Reading an antibody interface on a Hungatella regulator

A tryptophan, the bulkiest of amino acids, sits on a loop amid helices in our target, a helix-turn-helix transcriptional regulator from Hungatella. The binder is an antibody Fv, its VH and VL chains each numbered sequentially. All structures and binding effects here are computed, not measured, and may be mistaken.

Target: MPGMGEIIKRLRIENDMTLEELGDKVGVGKSTVRKWENGIIANMKRDKIAKVASVFGVSPSYLMGWDNDEKQEDIEAAASALDLVYNDKNIQLITEKCSQLKNEASIKRLLRYIDLLIEEENEP

Starting design: VH: QVQLQQSGAELVKPGASVKLSCKASGYTFSLYGMQWVKQRPGQGLEWIGEIDPFFDYINYNQKFKGKATLTVDTSSSTAYMQLSSLTSEDSAVYYCANKRGSYIYWGQGTTLTVSS VL: DVVMTQTPLSLPVSLGDQASISCRSSQSVLYPDGSYALHWYLQKPGQSPKLLIYKASNRASGVPDRFSGSGSGTDFTLKISRVEAEDLGVYFCSQDLRFPYTFGGGTKLEIK

The predicted pose of the binder on its target:
């Protein structure tokens, strides 16, 4: 089963589309599309997945490979975990804990760790 | 164990609107799309569109844009389809359907009759 | 749109006969994993469609082994090796690769 990046590249090439053209259609730069196609997709957000799917006239589930019977339980577990992260009281808790930090050095360390997590989600 | 329970038959006048419902059970509603399909006697099956609460995504068959409006209420695990400006051409059986993997599960259908 | 052309429209048979139904797509319905987004349904009178065959050749749960699907590219076939009374109804093929999803026109399997 090819990964989402390989599927995106195949669809783009089948439609005679450059990296820049796909990027323009989904609101990102060509370097971001290149990263997606090279498998740097761990943090690709749902709205971008849906926009790419719309460009090519396929379902978001097709891009995710969620039509696979043999792995349906694993797919449900992964999707449930993603949903919990995005609909979560944890952001509320993080905000509460961050409000207790007073030291500028501690705040800078936190911001650095947040940047690293964002890079992991967005695949630098 | 997936069950899709659709609302009952409707008899409506031309020009009106109707809202059909599809209540789901046996799976996590918020993770999967719900499709709607129209069936007129002798004309086969027509895909109306799909609403996907996980991707926040709606896709309509171009033929049904302006006719059908798809919504969901995830708290009640219910999908809705509103049909507007009804004509006799809208008289049909309407199904909701849910794809989970390669399996597609269908509701029992709702018969809509548009009559003067 | 991917057009699904189904033949024949009506298929009269005697019980025990073999039946064969054809479905042709106007363009490829190949999934990235090499399987086909081509499915077969049976709709009995007064009922919703029921899945028989998915991904061209796989029998759905509970479907008897007298049903088989085959094909590749754009040409697909459903066969029933020995027709029984419970098999009567309308058969549809469908594709779910590209929007809009589309269905064949149906084949009514009926007694001669």
């Amino acid at each position: 089963m090819p990964g989402m990046g390989e599927i995106i590249k195949r669809l783009r090439i089948e439609n005679d589309m450059t990296l820049e053209e796909l990027g323009d259609k989904v609101g990102v730069g060509k370097s971001t599309v290149r990263k997606w196609e090279n498998g740097i997709i761990a943090n690709m957000k749902r709205d971008k997945i849906a926009k790419v799917a719309s460009v090519f006239g396929v379902s978001p589930s097709y891009l995710m490979g969620w039509d696979n019977d043999e792995k349906q339980e694993d797919i449900e577990a992964a999707a449930s975990a993603l949903d919990l992260v995005y609909n979560d009281k944890n952001i509320q808790l993080i905000t509460e804990k961050c409000s207790q930090l007073k030291n500028e050095a501690s705040i800078k360390r936190l911001l650095r760790y947040i940047d690293l997590l964002i890079e992991e989600e967005n695949e630098p | 164990q997936v069950q899709l329970q659709q609302s009952g038959a409707e008899l409506v006048k031309p020009g009106a609107s109707v809202k059909l419902s599809c209540k789901a059970s046996g799976y996590t509603f918020s993770l999967y799309g719900m499709q709607w399909v129209k069936q007129r006697p002798g004309q086969g099956l027509e895909w109306i569109g799909e609403i996907d609460p996980f991707f926040d995504y709606i896709n309509y068959n171009q033929k049904f844009k302006g006719k059908a409006t798809l919504t969901v209420d995830t708290s009640s695990s219910t999908a809705y389809m509103q049909l507007s400006s009804l004509t006799s051409e809208d008289s049909a059986v309407y199904y909701c359907a849910n794809k989970r993997g390669s399996y597609i599960y269908w509701g029992q259908g709702t018969t809509l009759t548009v009559s003067s | 749109d991917v057009v699904m052309t189904q033949t024949p429209l009506s298929l009269p048979v005697s019980l025990g006969d073999q039946a064969s139904i054809s479905c042709r797509s106007s363009q490829s319905v190949l999934y990235p994993d090499g399987s086909y987004a081509l499915h077969w349904y049976l709709q009995k009178p007064g009922q919703s469609p029921k899945l028989l065959i998915y991904k061209a050749s796989n029998r759905a749960s509970g479907v008897p082994d007298r049903f088989s699907g085959s094909g590749s590219g754009t040409d697909f076939t459903l066969k029933i090796s020995r027709v029984e009374a419970e098999d009567l109804g309308v058969y549809f093929c469908s594709q779910d690769l590209r929007f809009p999803y589309t269905f064949g026109g149906g084949t009514k399997l009926e007694i001669k």

That tryptophan is the target's Trp66, initially touched by VH Phe54 and Phe55. Each mutant is compared with the incumbent, the best design so far, and its substitutions carry forward only if it ranks better.

What happens with VH S102N and VL R98Q, both in the third binding loops? Prediction: the mutant ranks about the same. VH Ser102 hydrogen-bonds to the target's Asp67 and Asp69, while VL Arg98 forms a salt bridge with Glu14 and a hydrogen bond to the Phe56 backbone. The replacements only graze the target, suggesting these bonds are dispensable.

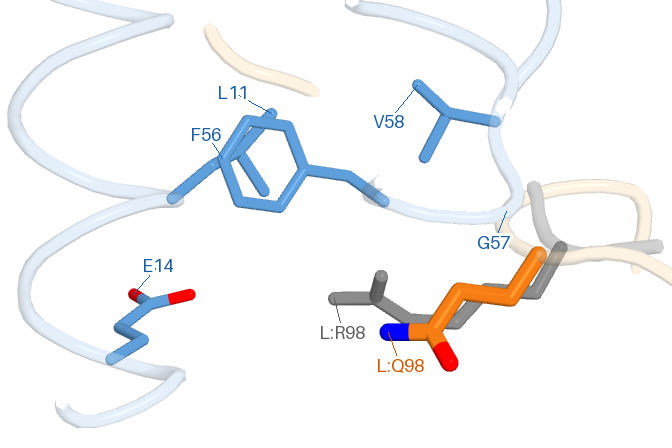
VL R98Q near Glu14 and Gly57, with the old side chain gray, the new orange and the target blue. Dashes in these pictures mark polar contacts in a single prediction; the text goes by what most predictions agree on, which may be fewer bonds.

How does VH S102R fare alone? Prediction: no real change in rank. Arginine trades serine's bonds for a backbone hydrogen bond to the target's Asn68 and packing on Asp69. Despite the acidic neighbors, no salt bridge appears.

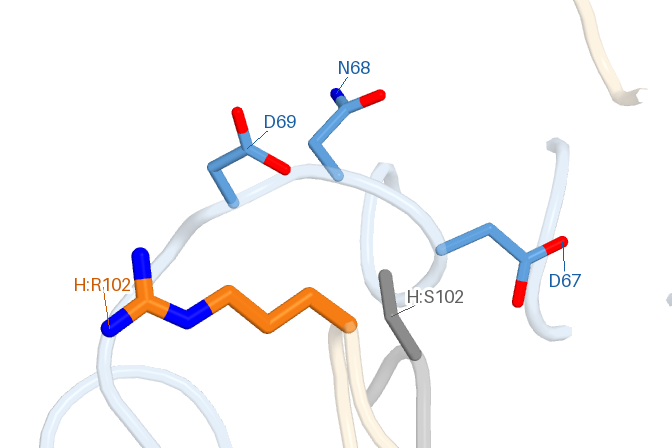
VH S102R beside the target's Asp67, Asn68 and Asp69.

What about VH Y32N/G101Y, in CDR-H1 and CDR-H3? Prediction: it ranks level with the incumbent. Tyr32's hydrogen bonds to the target's Gln72 and Glu76 disappear, and Asn32 finds no steady partner. Tyr101 replaces glycine's backbone bond to Gln72 with packing along Glu70, Lys71 and Gln72, so gains may offset losses.

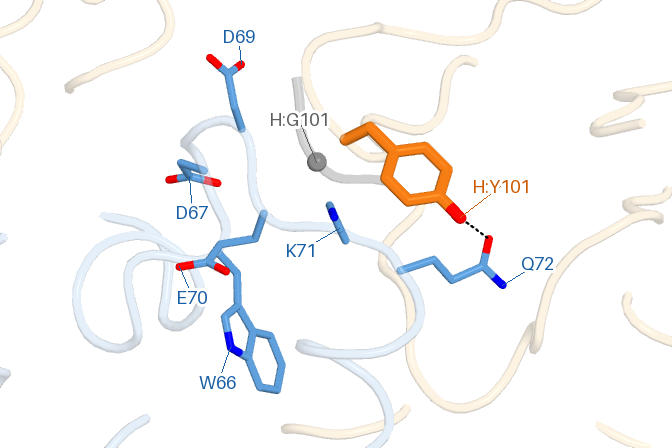
VH G101Y with the target's Glu70, Lys71 and Gln72.

How does CDR-L1 respond to VL Y31V/D33N? Prediction: the ranking is essentially unchanged. Valine still rests against the target's Tyr62, and asparagine against Met1. Apparently neither the ring nor the negative charge is needed for these contacts.

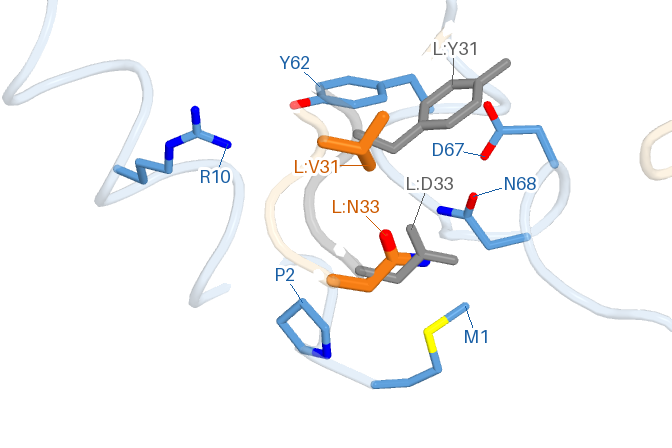
VL Y31V/D33N near the target's Met1 and Tyr62.

And VH S102F together with VL P32S? Prediction: the mutant roughly ties. VH Phe102 lies along the target's Asp67 to Asn68 and Asp69 stretch without serine's hydrogen bonds. In CDR-L1, Pro32's packing on Pro2, Ile7 and Tyr62 gives way to backbone bonds from Ser32 to Arg10 and Tyr62. The starting design stays.

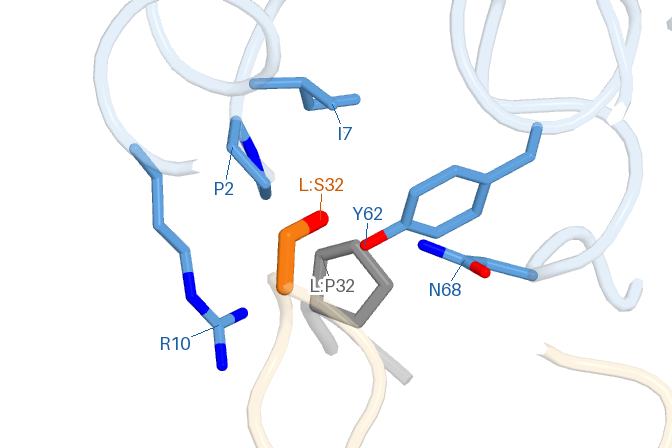
VL P32S among the target's Pro2, Ile7, Arg10 and Tyr62.

What does VH F55G do in CDR-H2? Prediction: it ranks far worse. Phenylalanine nestles against the target's Arg46, Ile49, Pro60 and Trp66; with glycine, no reliable bound structure emerges. This lone substitution suggests the ring anchors the complex in a largely hydrophobic patch, though glycine may also loosen the loop.

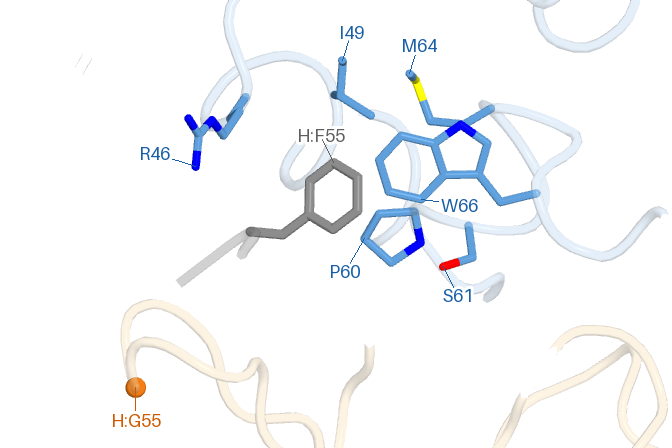
VH F55G, overlaid on the incumbent's pose, with the target's Arg46, Ile49, Pro60 and Trp66.

Where does VH Y32I/F55N land? Prediction: worse than the incumbent. The binder's placement becomes uncertain, leaving no new contacts to read. Isoleucine lacks Tyr32's hydroxyl, and small, polar asparagine seems ill suited to Phe55's patch, but their effects cannot be separated.

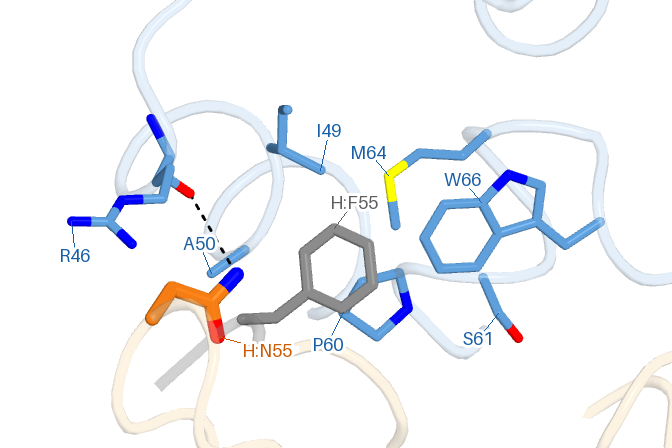
VH F55N near the target's Ile49, Pro60 and Trp66.

What comes of VL R98Y alone? Prediction: the mutant ranks better and becomes the incumbent. Tyrosine gives up the bonds to the target's Glu14 and Phe56 and packs on Val58. Covering that nonpolar side chain may be worth more than the charge pair. Contacts shift elsewhere too: the target's Glu76 loses VH Tyr32 and Arg100 but gains VH Thr28 and Leu31.

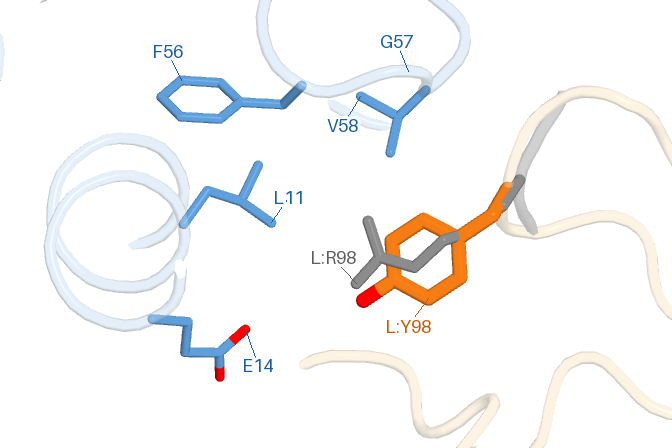
VL R98Y with the target's Glu14, Phe56 and Val58.

How do VH F54P and VL Y98P perform together? Prediction: they rank worse. In CDR-H2, proline keeps Phe54's backbone bond to the target's Arg46 but loses its packing on Arg46, Trp66, Ala79 and Leu82. VL Pro98 leaves Val58 and merely brushes Gly57. Either loss could matter, and salt bridges gained elsewhere do not compensate.

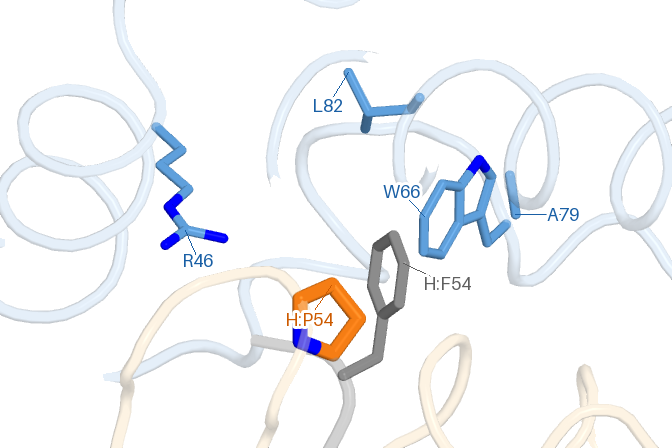
VH F54P facing the target's Arg46, Trp66, Ala79 and Leu82.

What of VH F54D/G101I? Prediction: far worse is where it ranks. No dependable complex is modelled. Aspartate brings charge to the greasy surface Phe54 covered, while isoleucine adds bulk where Gly101 skimmed the target's Trp66, Asp67 and Asp69. Either could be responsible.

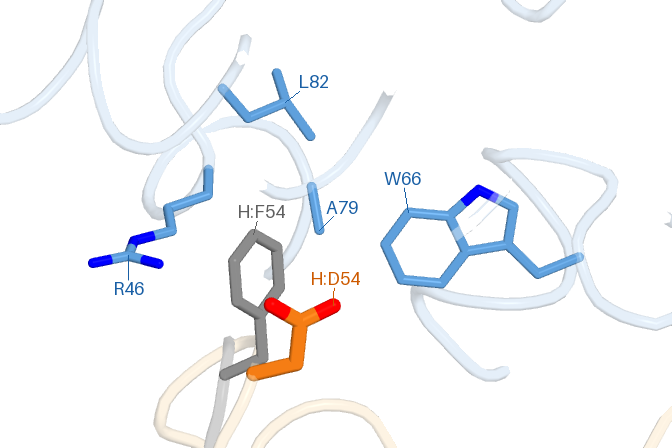
VH F54D, superposed on the incumbent's pose, near the target's Trp66, Ala79 and Leu82.

What follows from VH F55D with VL F99M? Prediction: this mutant ranks far worse, without a trustworthy pose. Aspartate is probably a poor match for Phe55's patch, which now includes the target's Met64. But methionine also replaces a CDR-L3 residue that packed on Gly57, Val58 and Ser59 and bonded backbone to backbone with Gly57, so the blame may be shared.

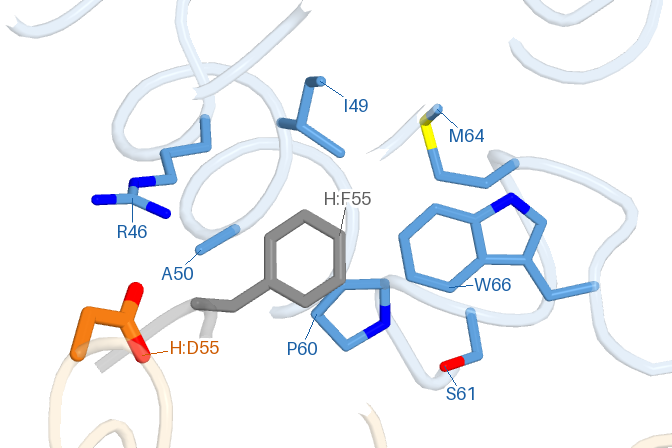
VH F55D, set on the incumbent's pose, among the target's Ile49, Pro60, Met64 and Trp66.

Does VL L30I, in CDR-L1, move the ranking? Prediction: hardly at all. Leucine has no lasting target contact, and its isomer only brushes Tyr62. Other contacts shuffle, but this position seems peripheral.

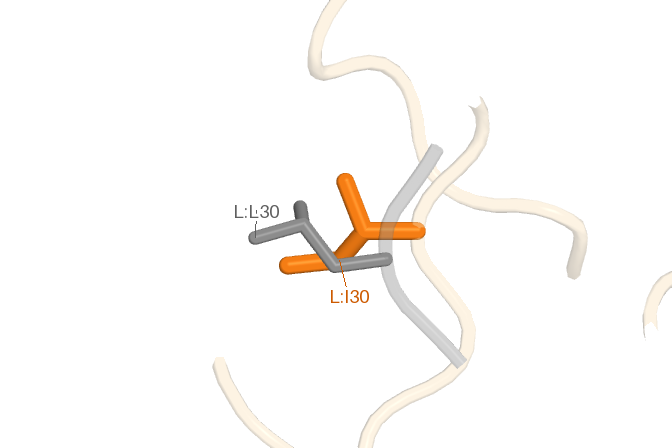
VL L30I, with no target residue near enough to draw.

How about VH Y57F with VL Y31P? Prediction: the pair ranks better, and both substitutions join VL Tyr98. In CDR-H2, Phe57 keeps tyrosine's packing on the target's Ala50 and Pro60 but drops Ser54. VL Pro31 still meets Tyr62, while its neighbor Pro32 loses that contact. The contacts do not explain the gain; shedding a hydroxyl or stiffening CDR-L1 might.

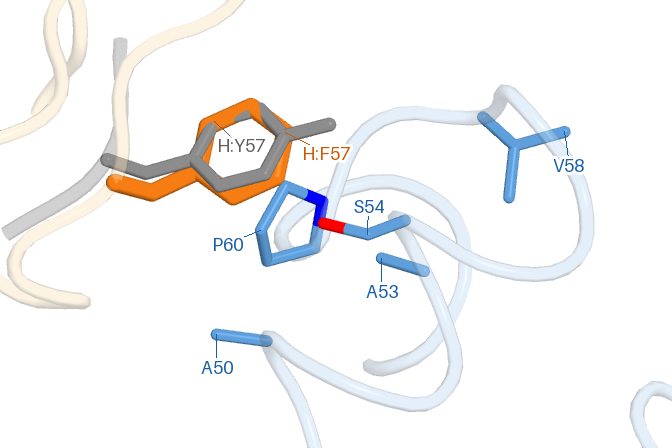
VH Y57F beside the target's Ala50, Ser54 and Pro60.

What results from VH F54I and, in CDR-L2, VL K55Y? Prediction: a worse rank. Isoleucine retains the backbone bond to the target's Arg46 and packing on Trp66 and Ala79, but no longer packs on Arg46 or Leu82. VL Tyr55 forfeits lysine's hydrogen bond to the Asp67 backbone. Shorter reach at VH 54 may hurt, as may that lost bond.

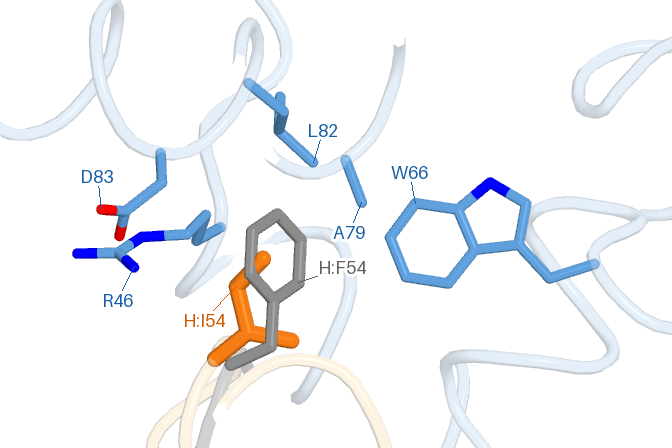
VH F54I with the target's Arg46, Trp66, Ala79 and Leu82.

And VH D52N with VL P32F? Prediction: it ranks better, taking over as incumbent. In CDR-H2, Asn52 just grazes the target's Ser61, as aspartate did. VL Phe32 keeps proline's packing on Ile7 and Arg10, adds Leu11, and shifts its backbone bond from Arg10 to Tyr62. VH Phe57 also regains Ser54. Broader hydrophobic cover is a plausible cause, though removing aspartate's charge could contribute.

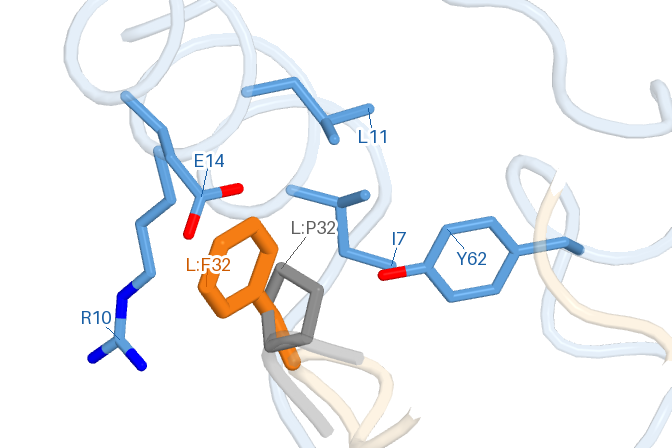
VL P32F against the target's Ile7, Arg10, Leu11 and Tyr62.

This is the best design overall. It carries VH D52N/Y57F and VL Y31P/P32F/R98Y, ranks far better than the start, and has a confidently predicted interface.

Final design: VH: QVQLQQSGAELVKPGASVKLSCKASGYTFSLYGMQWVKQRPGQGLEWIGEINPFFDFINYNQKFKGKATLTVDTSSSTAYMQLSSLTSEDSAVYYCANKRGSYIYWGQGTTLTVSS VL: DVVMTQTPLSLPVSLGDQASISCRSSQSVLPFDGSYALHWYLQKPGQSPKLLIYKASNRASGVPDRFSGSGSGTDFTLKISRVEAEDLGVYFCSQDLYFPYTFGGGTKLEIK

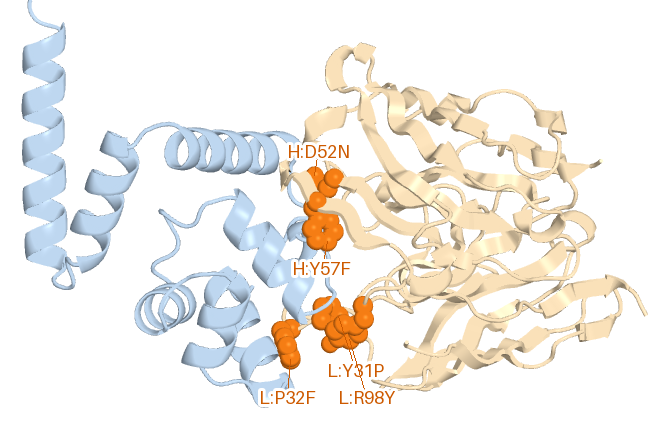
The final complex, target pale blue and binder pale orange, with changed side chains as orange spheres.

So what does this target want? The predictions favor aromatic rings on its nonpolar surfaces: VH Phe55 against Ile49, Pro60, Met64 and Trp66, VH Phe54 spanning Arg46, Trp66, Ala79 and Leu82, and VL Tyr98 on Val58. The evidence is cleanest for VH 55 and VL 98, each changed alone. Support from paired substitutions extends to VH Phe57 over Ala50 and Pro60, VL Pro31 on Tyr62, and VL Phe32 on Ile7 and Leu11.

The predictions also favor keeping VL Phe99 along Gly57 to Ser59 and VL Lys55 by Asp67, though neither is tested alone. VH 102 tolerates varied side chains, and the salt bridge to Glu14 appears expendable. Above all, they argue against small, polar or charged replacements for the two phenylalanines beside Trp66.